Substitutions in a minibinder against an Allomuricauda SH3 domain-containing protein

The target is an SH3 domain-containing protein from Allomuricauda.

Target sequence: MKYLVLLVSVVFLGCKVQKAKDLSDEYKIVNLVLKKVDSEQFMLYDEIYNYNLDFTIVGVYKGWYNKHLTGKIIPMASKDLEWILDYYDIEFISKKINSDTIKTKWDRKQIKNPNLIYASDRPDLVESTDLPRPPRVELSKPYLNEDRSKAMIIRIIGGNGFLILAKKVDGKWLLCGNIEYMVS

Starting minibinder: MEKKLSRSEYVTNIWGMAMNMDDTDMDPEDYLEKLEKMTNEELEKAYKEEYPKYLEYKKKKNQ

Predicted starting complex, target first:
Amino acid sequence: MKYLVLLVSVVFLGCKVQKAKDLSDEYKIVNLVLKKVDSEQFMLYDEIYNYNLDFTIVGVYKGWYNKHLTGKIIPMASKDLEWILDYYDIEFISKKINSDTIKTKWDRKQIKNPNLIYASDRPDLVESTDLPRPPRVELSKPYLNEDRSKAMIIRIIGGNGFLILAKKVDGKWLLCGNIEYMVS
Amino acid sequence: MEKKLSRSEYVTNIWGMAMNMDDTDMDPEDYLEKLEKMTNEELEKAYKEEYPKYLEYKKKKNQ
Repeated sequence: MKYLVLLVSVVFLGCKVQKAKDLSDEYKIVNLVLKKVDSEQFMLYDEIYNYNLDFTIVGVYKGWYNKHLTGKIIPMASKDLEWILDYYDIEFISKKINSDTIKTKWDRKQIKNPNLIYASDRPDLVESTDLPRPPRVELSKPYLNEDRSKAMIIRIIGGNGFLILAKKVDGKWLLCGNIEYMVS
Repeated sequence: MEKKLSRSEYVTNIWGMAMNMDDTDMDPEDYLEKLEKMTNEELEKAYKEEYPKYLEYKKKKNQ
């Protein structure tokens, strides 16, 4: 009975820790990206951003990747950008985007950020003209390559759009820089 | 299409479609600059020209 009681206790603690560690790759990337938002508070729009992702994720990456392959510096790319996705990865992600037509909302239970305010919970802040106000964030789902080792994700902060790259190394996701594709 | 595109979204989407299709001989940075100098009316016209091309391109590519 001591053995069984210890096993049950470890299982309950393991379930909490395992659920946090066993978030899908998608929500692990989402949490990683949101952790990098440099603001004491920010507003996340509840709907997963999915407008024209084939133009932004695929088109933006492909356009600058083609120029990068000529040996030229890409001024819209962050200094730490790693060009981790090849044309096979681009094509695979394009197919995933094109098959993904249903608008959905974030699963709040899988997002862990102390600075985040959901826009639908504070319409007063969304409509406020008073300054300062929290930055408004729209976020796409991440799109992973075939072996799920590399990903692209769109983050829009205050109308400035970023294509963010991530890679999985030894089971852990790391950000690989970004391309600022839209400035407003 | 219910969402109205902002000016920045027009530029980005036209550029992204063209890059995806290889629909310009211009350097990617030069083409972006060209689009950023267009009027809103010119951007709207360019979008209406590119979007049908892109839909056809995607159809053929997915066959």

All structures and binding effects here are computed predictions, not measurements, and may be mistaken.

The first round made W15F in the binder's first helix, where Trp15 lay against the target's Val60, Gly63 and Trp64. Predicted affinity increased, and the variant became the incumbent. Phe15 kept Val60 and Trp64 but no longer reached Gly63, so the smaller ring may simply fit this hydrophobic patch more comfortably.

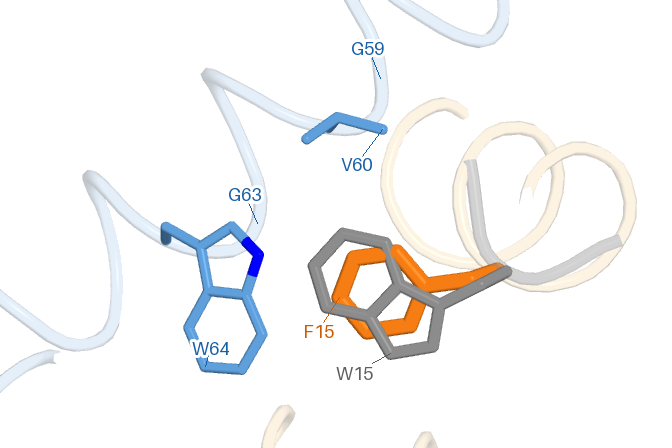
W15F beside target Gly59, Val60, Gly63 and Trp64, with the old side chain gray, the new one orange and target residues blue. The close-ups each come from a single predicted structure, whose polar contacts are dashed; the text counts only contacts that most of the models share.

Y54P replaced Tyr54 in the binder's third helix, which hydrogen-bonded to the target's Asp54 and rested on its Phe55. The variant ranked far worse and was dropped. It could not be placed reliably on the target. Proline offers neither the hydroxyl nor the aromatic ring and tends to break helices, any of which could be responsible.

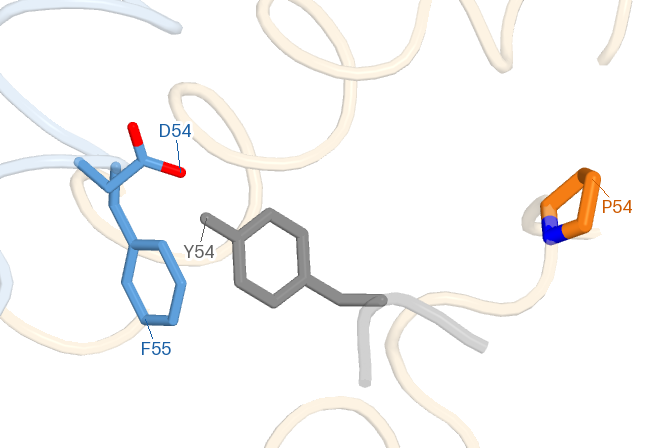
Y54P, overlaid on the earlier design's pose, with target Asp54 and Phe55.

The next round paired N13S with E29R. Binder Asn13, in the first helix, touched target Phe55, while Glu29, in the second, met target Trp64 and Pro75 and formed a salt bridge with Lys67. Predicted affinity fell sharply, and neither substitution was kept. The binding geometry became uncertain. An arginine facing Lys67 would turn attraction into repulsion, but its effect cannot be separated from that of the serine.

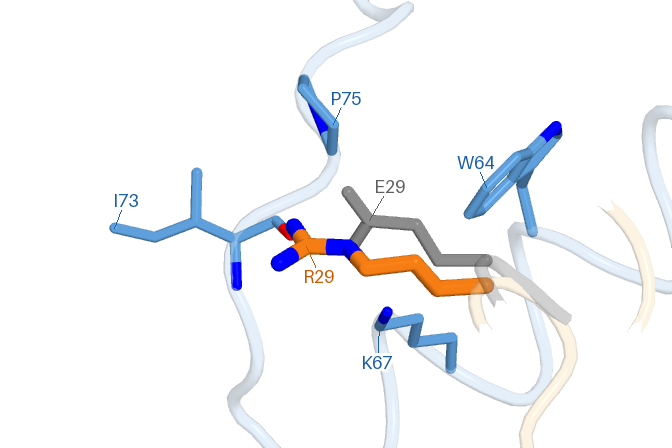
E29R with target Trp64, Lys67, Ile73 and Pro75.

F15V changed the binder phenylalanine that sat against target Val60 and Trp64. The predicted effect was strongly negative, so Phe15 stayed. No trustworthy complex emerged. Valine is hydrophobic too, but it is probably too short to span this patch, and its branched shape suits helices poorly.

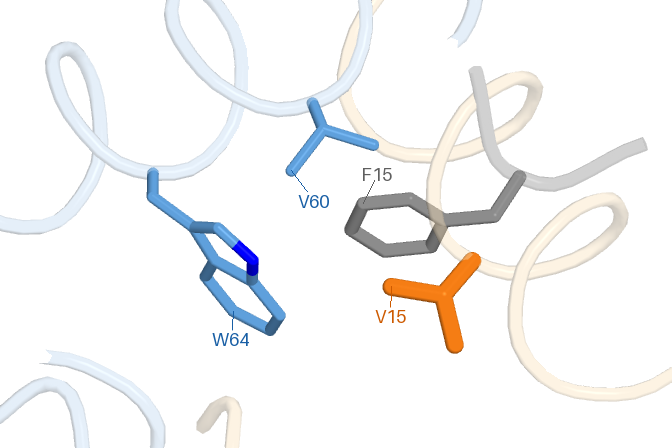
F15V with target Val60 and Trp64.

Further along the binder's first helix came N20F. Asn20 hydrogen-bonded to target Asp54, touched Gly59 and made a backbone hydrogen bond to Lys62. The modelled interaction got stronger, and Phe20 joined Phe15 in the incumbent. The ring gave up the bond to Asp54, retained the other contacts and reached Val58. Covering that nonpolar surface was apparently worth more than the lost hydrogen bond.

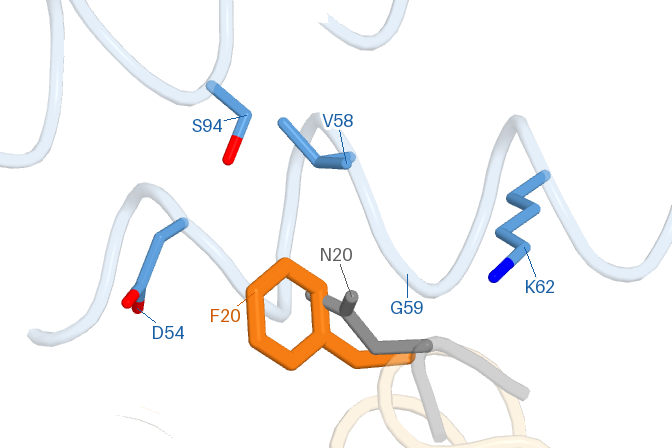
N20F with target Asp54, Val58, Gly59, Lys62 and Ser94.

T12S altered another first-helix residue, Thr12, which leaned on target Tyr181 and hydrogen-bonded to its backbone. This variant ranked much worse than the incumbent and was discarded. Its position on the target was poorly defined. Serine keeps the hydroxyl, which suggests that threonine's methyl group matters, either by filling space or by orienting the hydrogen bond.

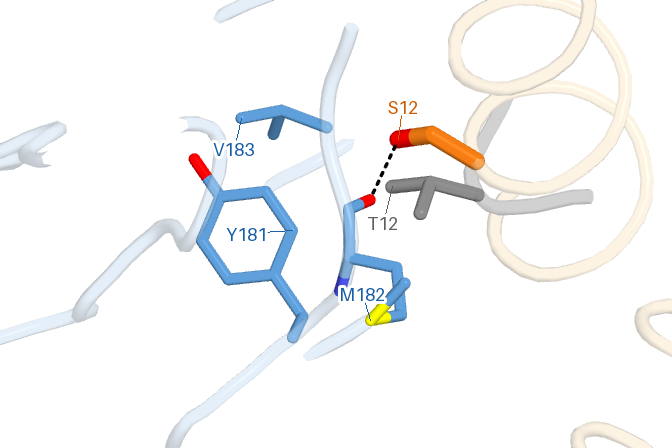
T12S with target Tyr181, Met182 and Val183.

In the loop after the binder's first helix, D22F replaced an aspartate that formed a salt bridge with target Lys62. Predicted affinity decreased, and Asp22 was retained. Phe22 still lay against the lysine, but nonpolar contact seems a poor substitute for charge pairing here.

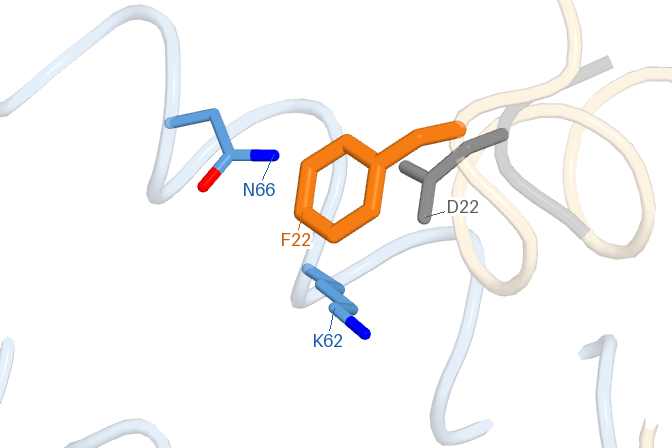
D22F with target Lys62 and Asn66.

L32F enlarged Leu32, which met target Trp64 from the binder's second helix. The modelled interaction became much weaker, leaving the incumbent unchanged. The prediction gave no dependable arrangement of the chains. A rigid ring may crowd Trp64 or the binder's own core, though the contacts do not settle this.

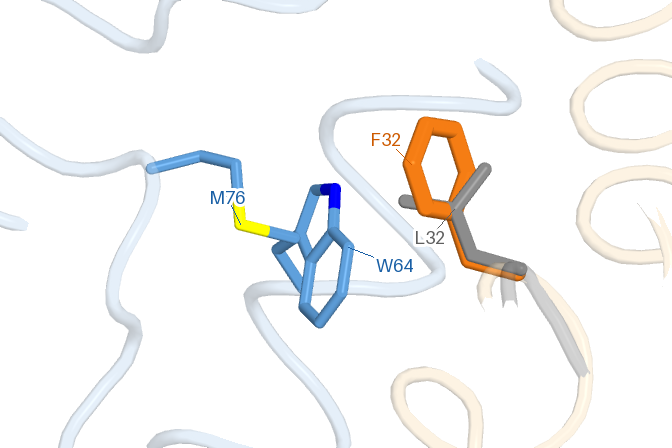
L32F, overlaid on the earlier design's pose, with target Trp64 and Met76.

With F20P, proline took the place of the binder ring that touched target Val58 and Gly59 while its backbone bonded to Lys62. Predicted affinity dropped steeply, and the substitution was set aside. No binding mode could be assigned with confidence. Proline probably loses the reach to Val58 and distorts the helical backbone that meets Lys62.

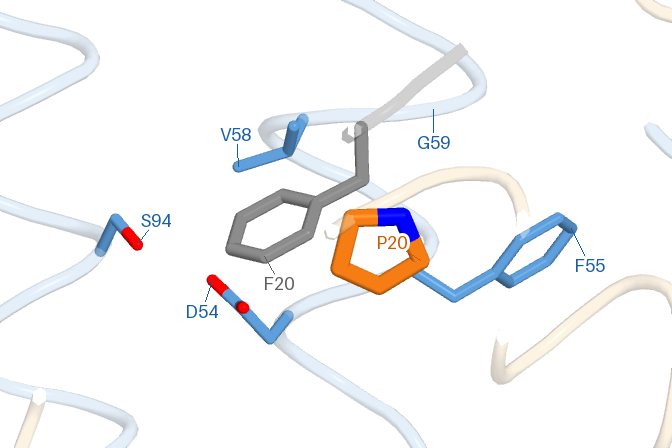
F20P with target Asp54, Phe55, Val58, Gly59 and Ser94.

G16D added a side chain in the binder's first helix, where Gly16 only grazed target Phe55, Gly59 and Val60. The result ranked far below the incumbent, so glycine remained. Where the variant would sit was unclear. Those light contacts may reflect a close approach between the helices, with little room for a side chain and nothing to offset a buried charge.

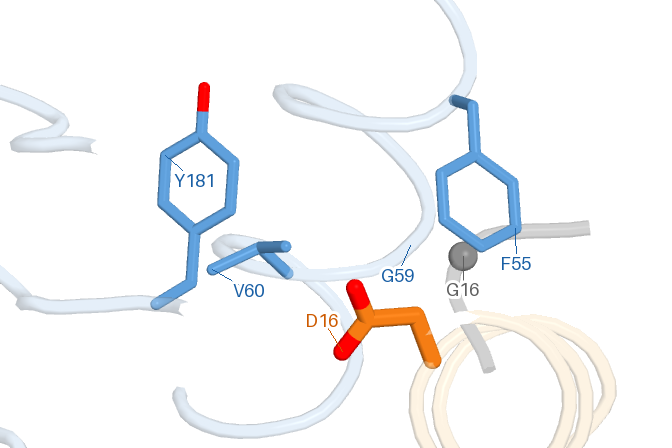
G16D with target Phe55, Gly59, Val60 and Tyr181.

F20M tried a flexible side chain in place of binder Phe20, with its contacts to target Val58, Gly59 and Lys62. Predicted affinity was essentially unchanged, and the incumbent kept its phenylalanine. Met20 preserved those contacts and added target Ile90. Elsewhere, binder Ser8 gained contact with target Ser184, and binder Thr12 a hydrogen bond to the backbone of target Met182. The additions brought no clear benefit, but the tie suggests that position 20 needs hydrophobic bulk more than an aromatic ring.

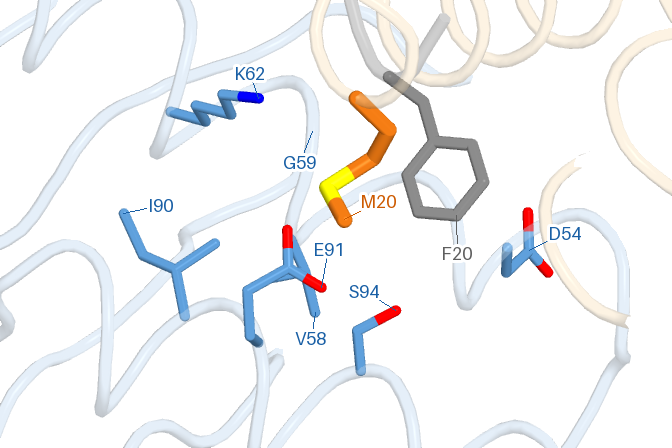
F20M with target Asp54, Val58, Gly59, Lys62, Ile90, Glu91 and Ser94.

D22W put tryptophan in the binder loop where Asp22 paired with target Lys62. The predicted effect was large and negative, and the aspartate stayed. This variant had no reliably modelled complex. Like phenylalanine, tryptophan removes the salt bridge, and its greater bulk may be harder still to accommodate.

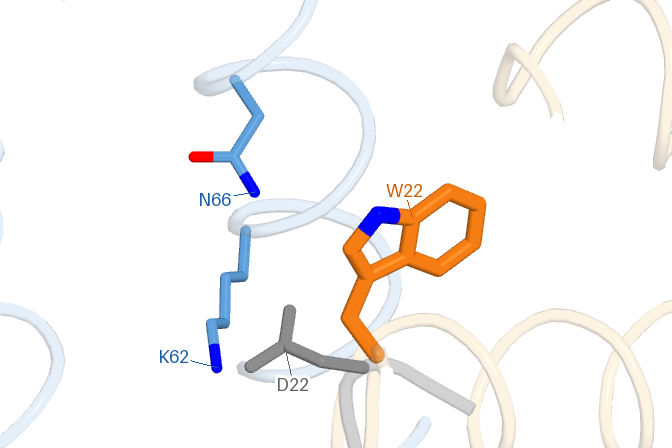
D22W, overlaid on the earlier design's pose, with target Lys62 and Asn66.

F15K introduced a charge where binder Phe15 contacted target Val60 and Trp64. The modelled interaction weakened greatly, and the substitution was not carried forward. The binder's placement was left in doubt. Lysine has length but no flat face, and its charge would be costly to bury. Taken with the tryptophan and valine results, this points to a preference for an aromatic side chain of moderate size.

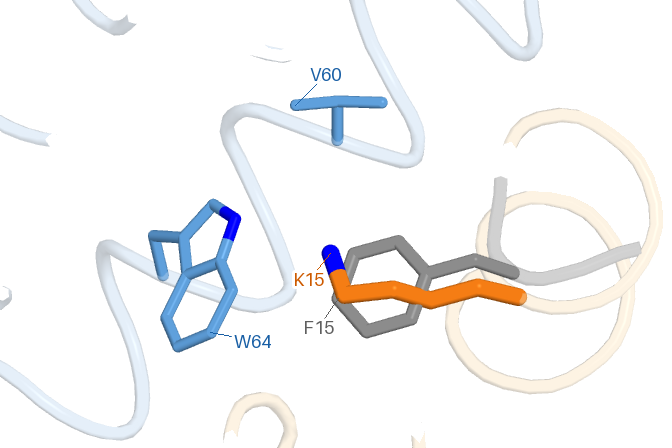
F15K, overlaid on the earlier design's pose, with target Val60 and Trp64.

Another round combined S8A and N13F in the binder's first helix. Ser8 touched target Met182, and Asn13 touched target Phe55. The pair ranked better, and both entered the incumbent. Ala8 stayed against Met182, while Phe13 spread across Asn52, Phe55 and Thr56, although binder Phe20 lost its contact with target Gly59. The new ring may cover more surface and alanine may steady the helix, but neither was tested alone, so the credit cannot be divided.

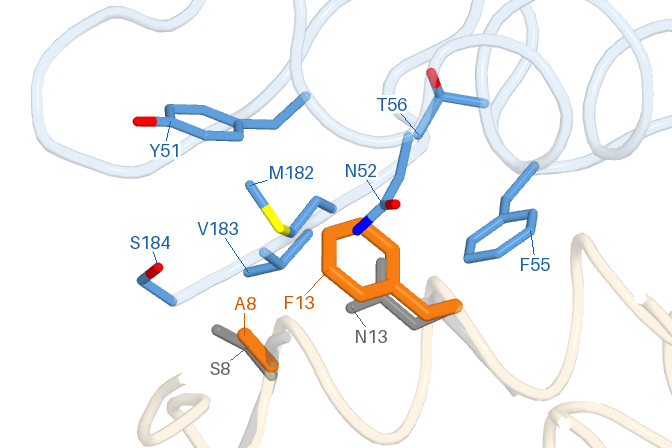
N13F and S8A with target Tyr51, Asn52, Phe55, Thr56, Met182, Val183 and Ser184.

F13L and M19P were then made together in the same helix. Binder Phe13 contacted target Asn52, Phe55 and Thr56, and Met19 lay over target Gly59 and Gly63. Predicted affinity decreased by a wide margin, and both were dropped. The model found no convincing fit to the target. Proline could well have disrupted the helix, so this round does not show whether leucine alone would be tolerated.

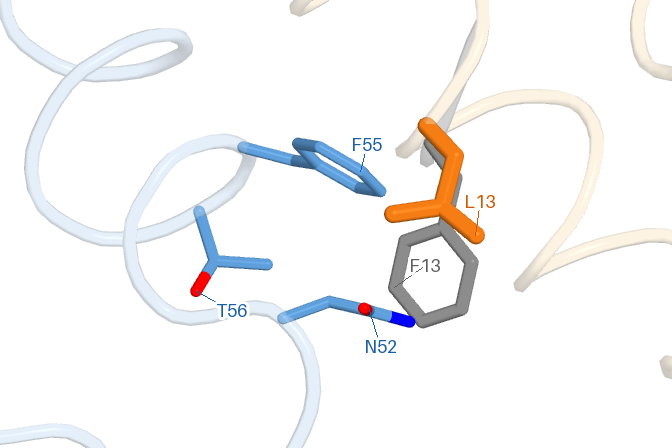
F13L, overlaid on the earlier design's pose, with target Asn52, Phe55 and Thr56.

The best design overall carried S8A, N13F, W15F and N20F. It ranked far better than the starting minibinder, and its interface was predicted with confidence.

Final sequence: MEKKLSRAEYVTFIFGMAMFMDDTDMDPEDYLEKLEKMTNEELEKAYKEEYPKYLEYKKKKNQ

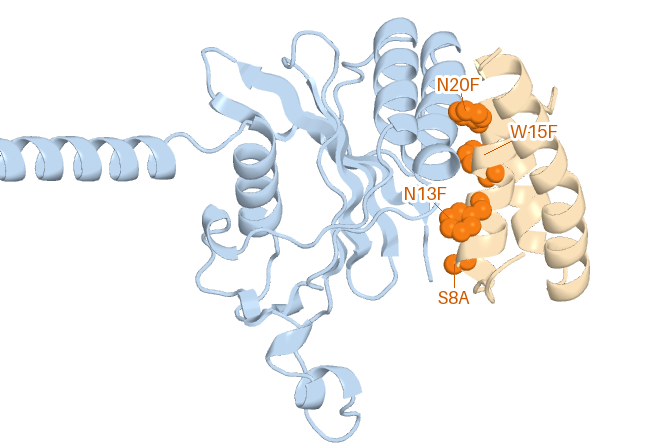
The final complex, with the target pale blue, the binder pale orange and the side chains that differ from the start as orange spheres.

For this target, the predictions favor a binder helix that lays hydrophobic side chains along the stretch from Phe55 to Trp64. They favor phenylalanine at binder position 15 against target Val60 and Trp64, and phenylalanine or methionine at 20 near target Val58. Phenylalanine at 13, over target Phe55, was favored in combination with alanine at 8. In the closely fitted spots, the predictions support keeping binder Gly16, Thr12 against target Tyr181, and Leu32 against target Trp64, though each was compared with only one alternative.

Around that core, the modelled interface uses complementary polar groups. Binder Asp22 pairs with target Lys62, binder Asp27 and Glu29 pair with target Lys67, and binder Tyr54 bonds to target Asp54. Binder Lys58 and Lys61 also meet target Asp54 and Glu91, respectively, but these lysines and Asp27 were never varied. The predictions argue against prolines in the contacting helices, charges facing the hydrophobic patch, a short side chain at binder position 15, and aromatic rings in place of the acid that pairs with target Lys62.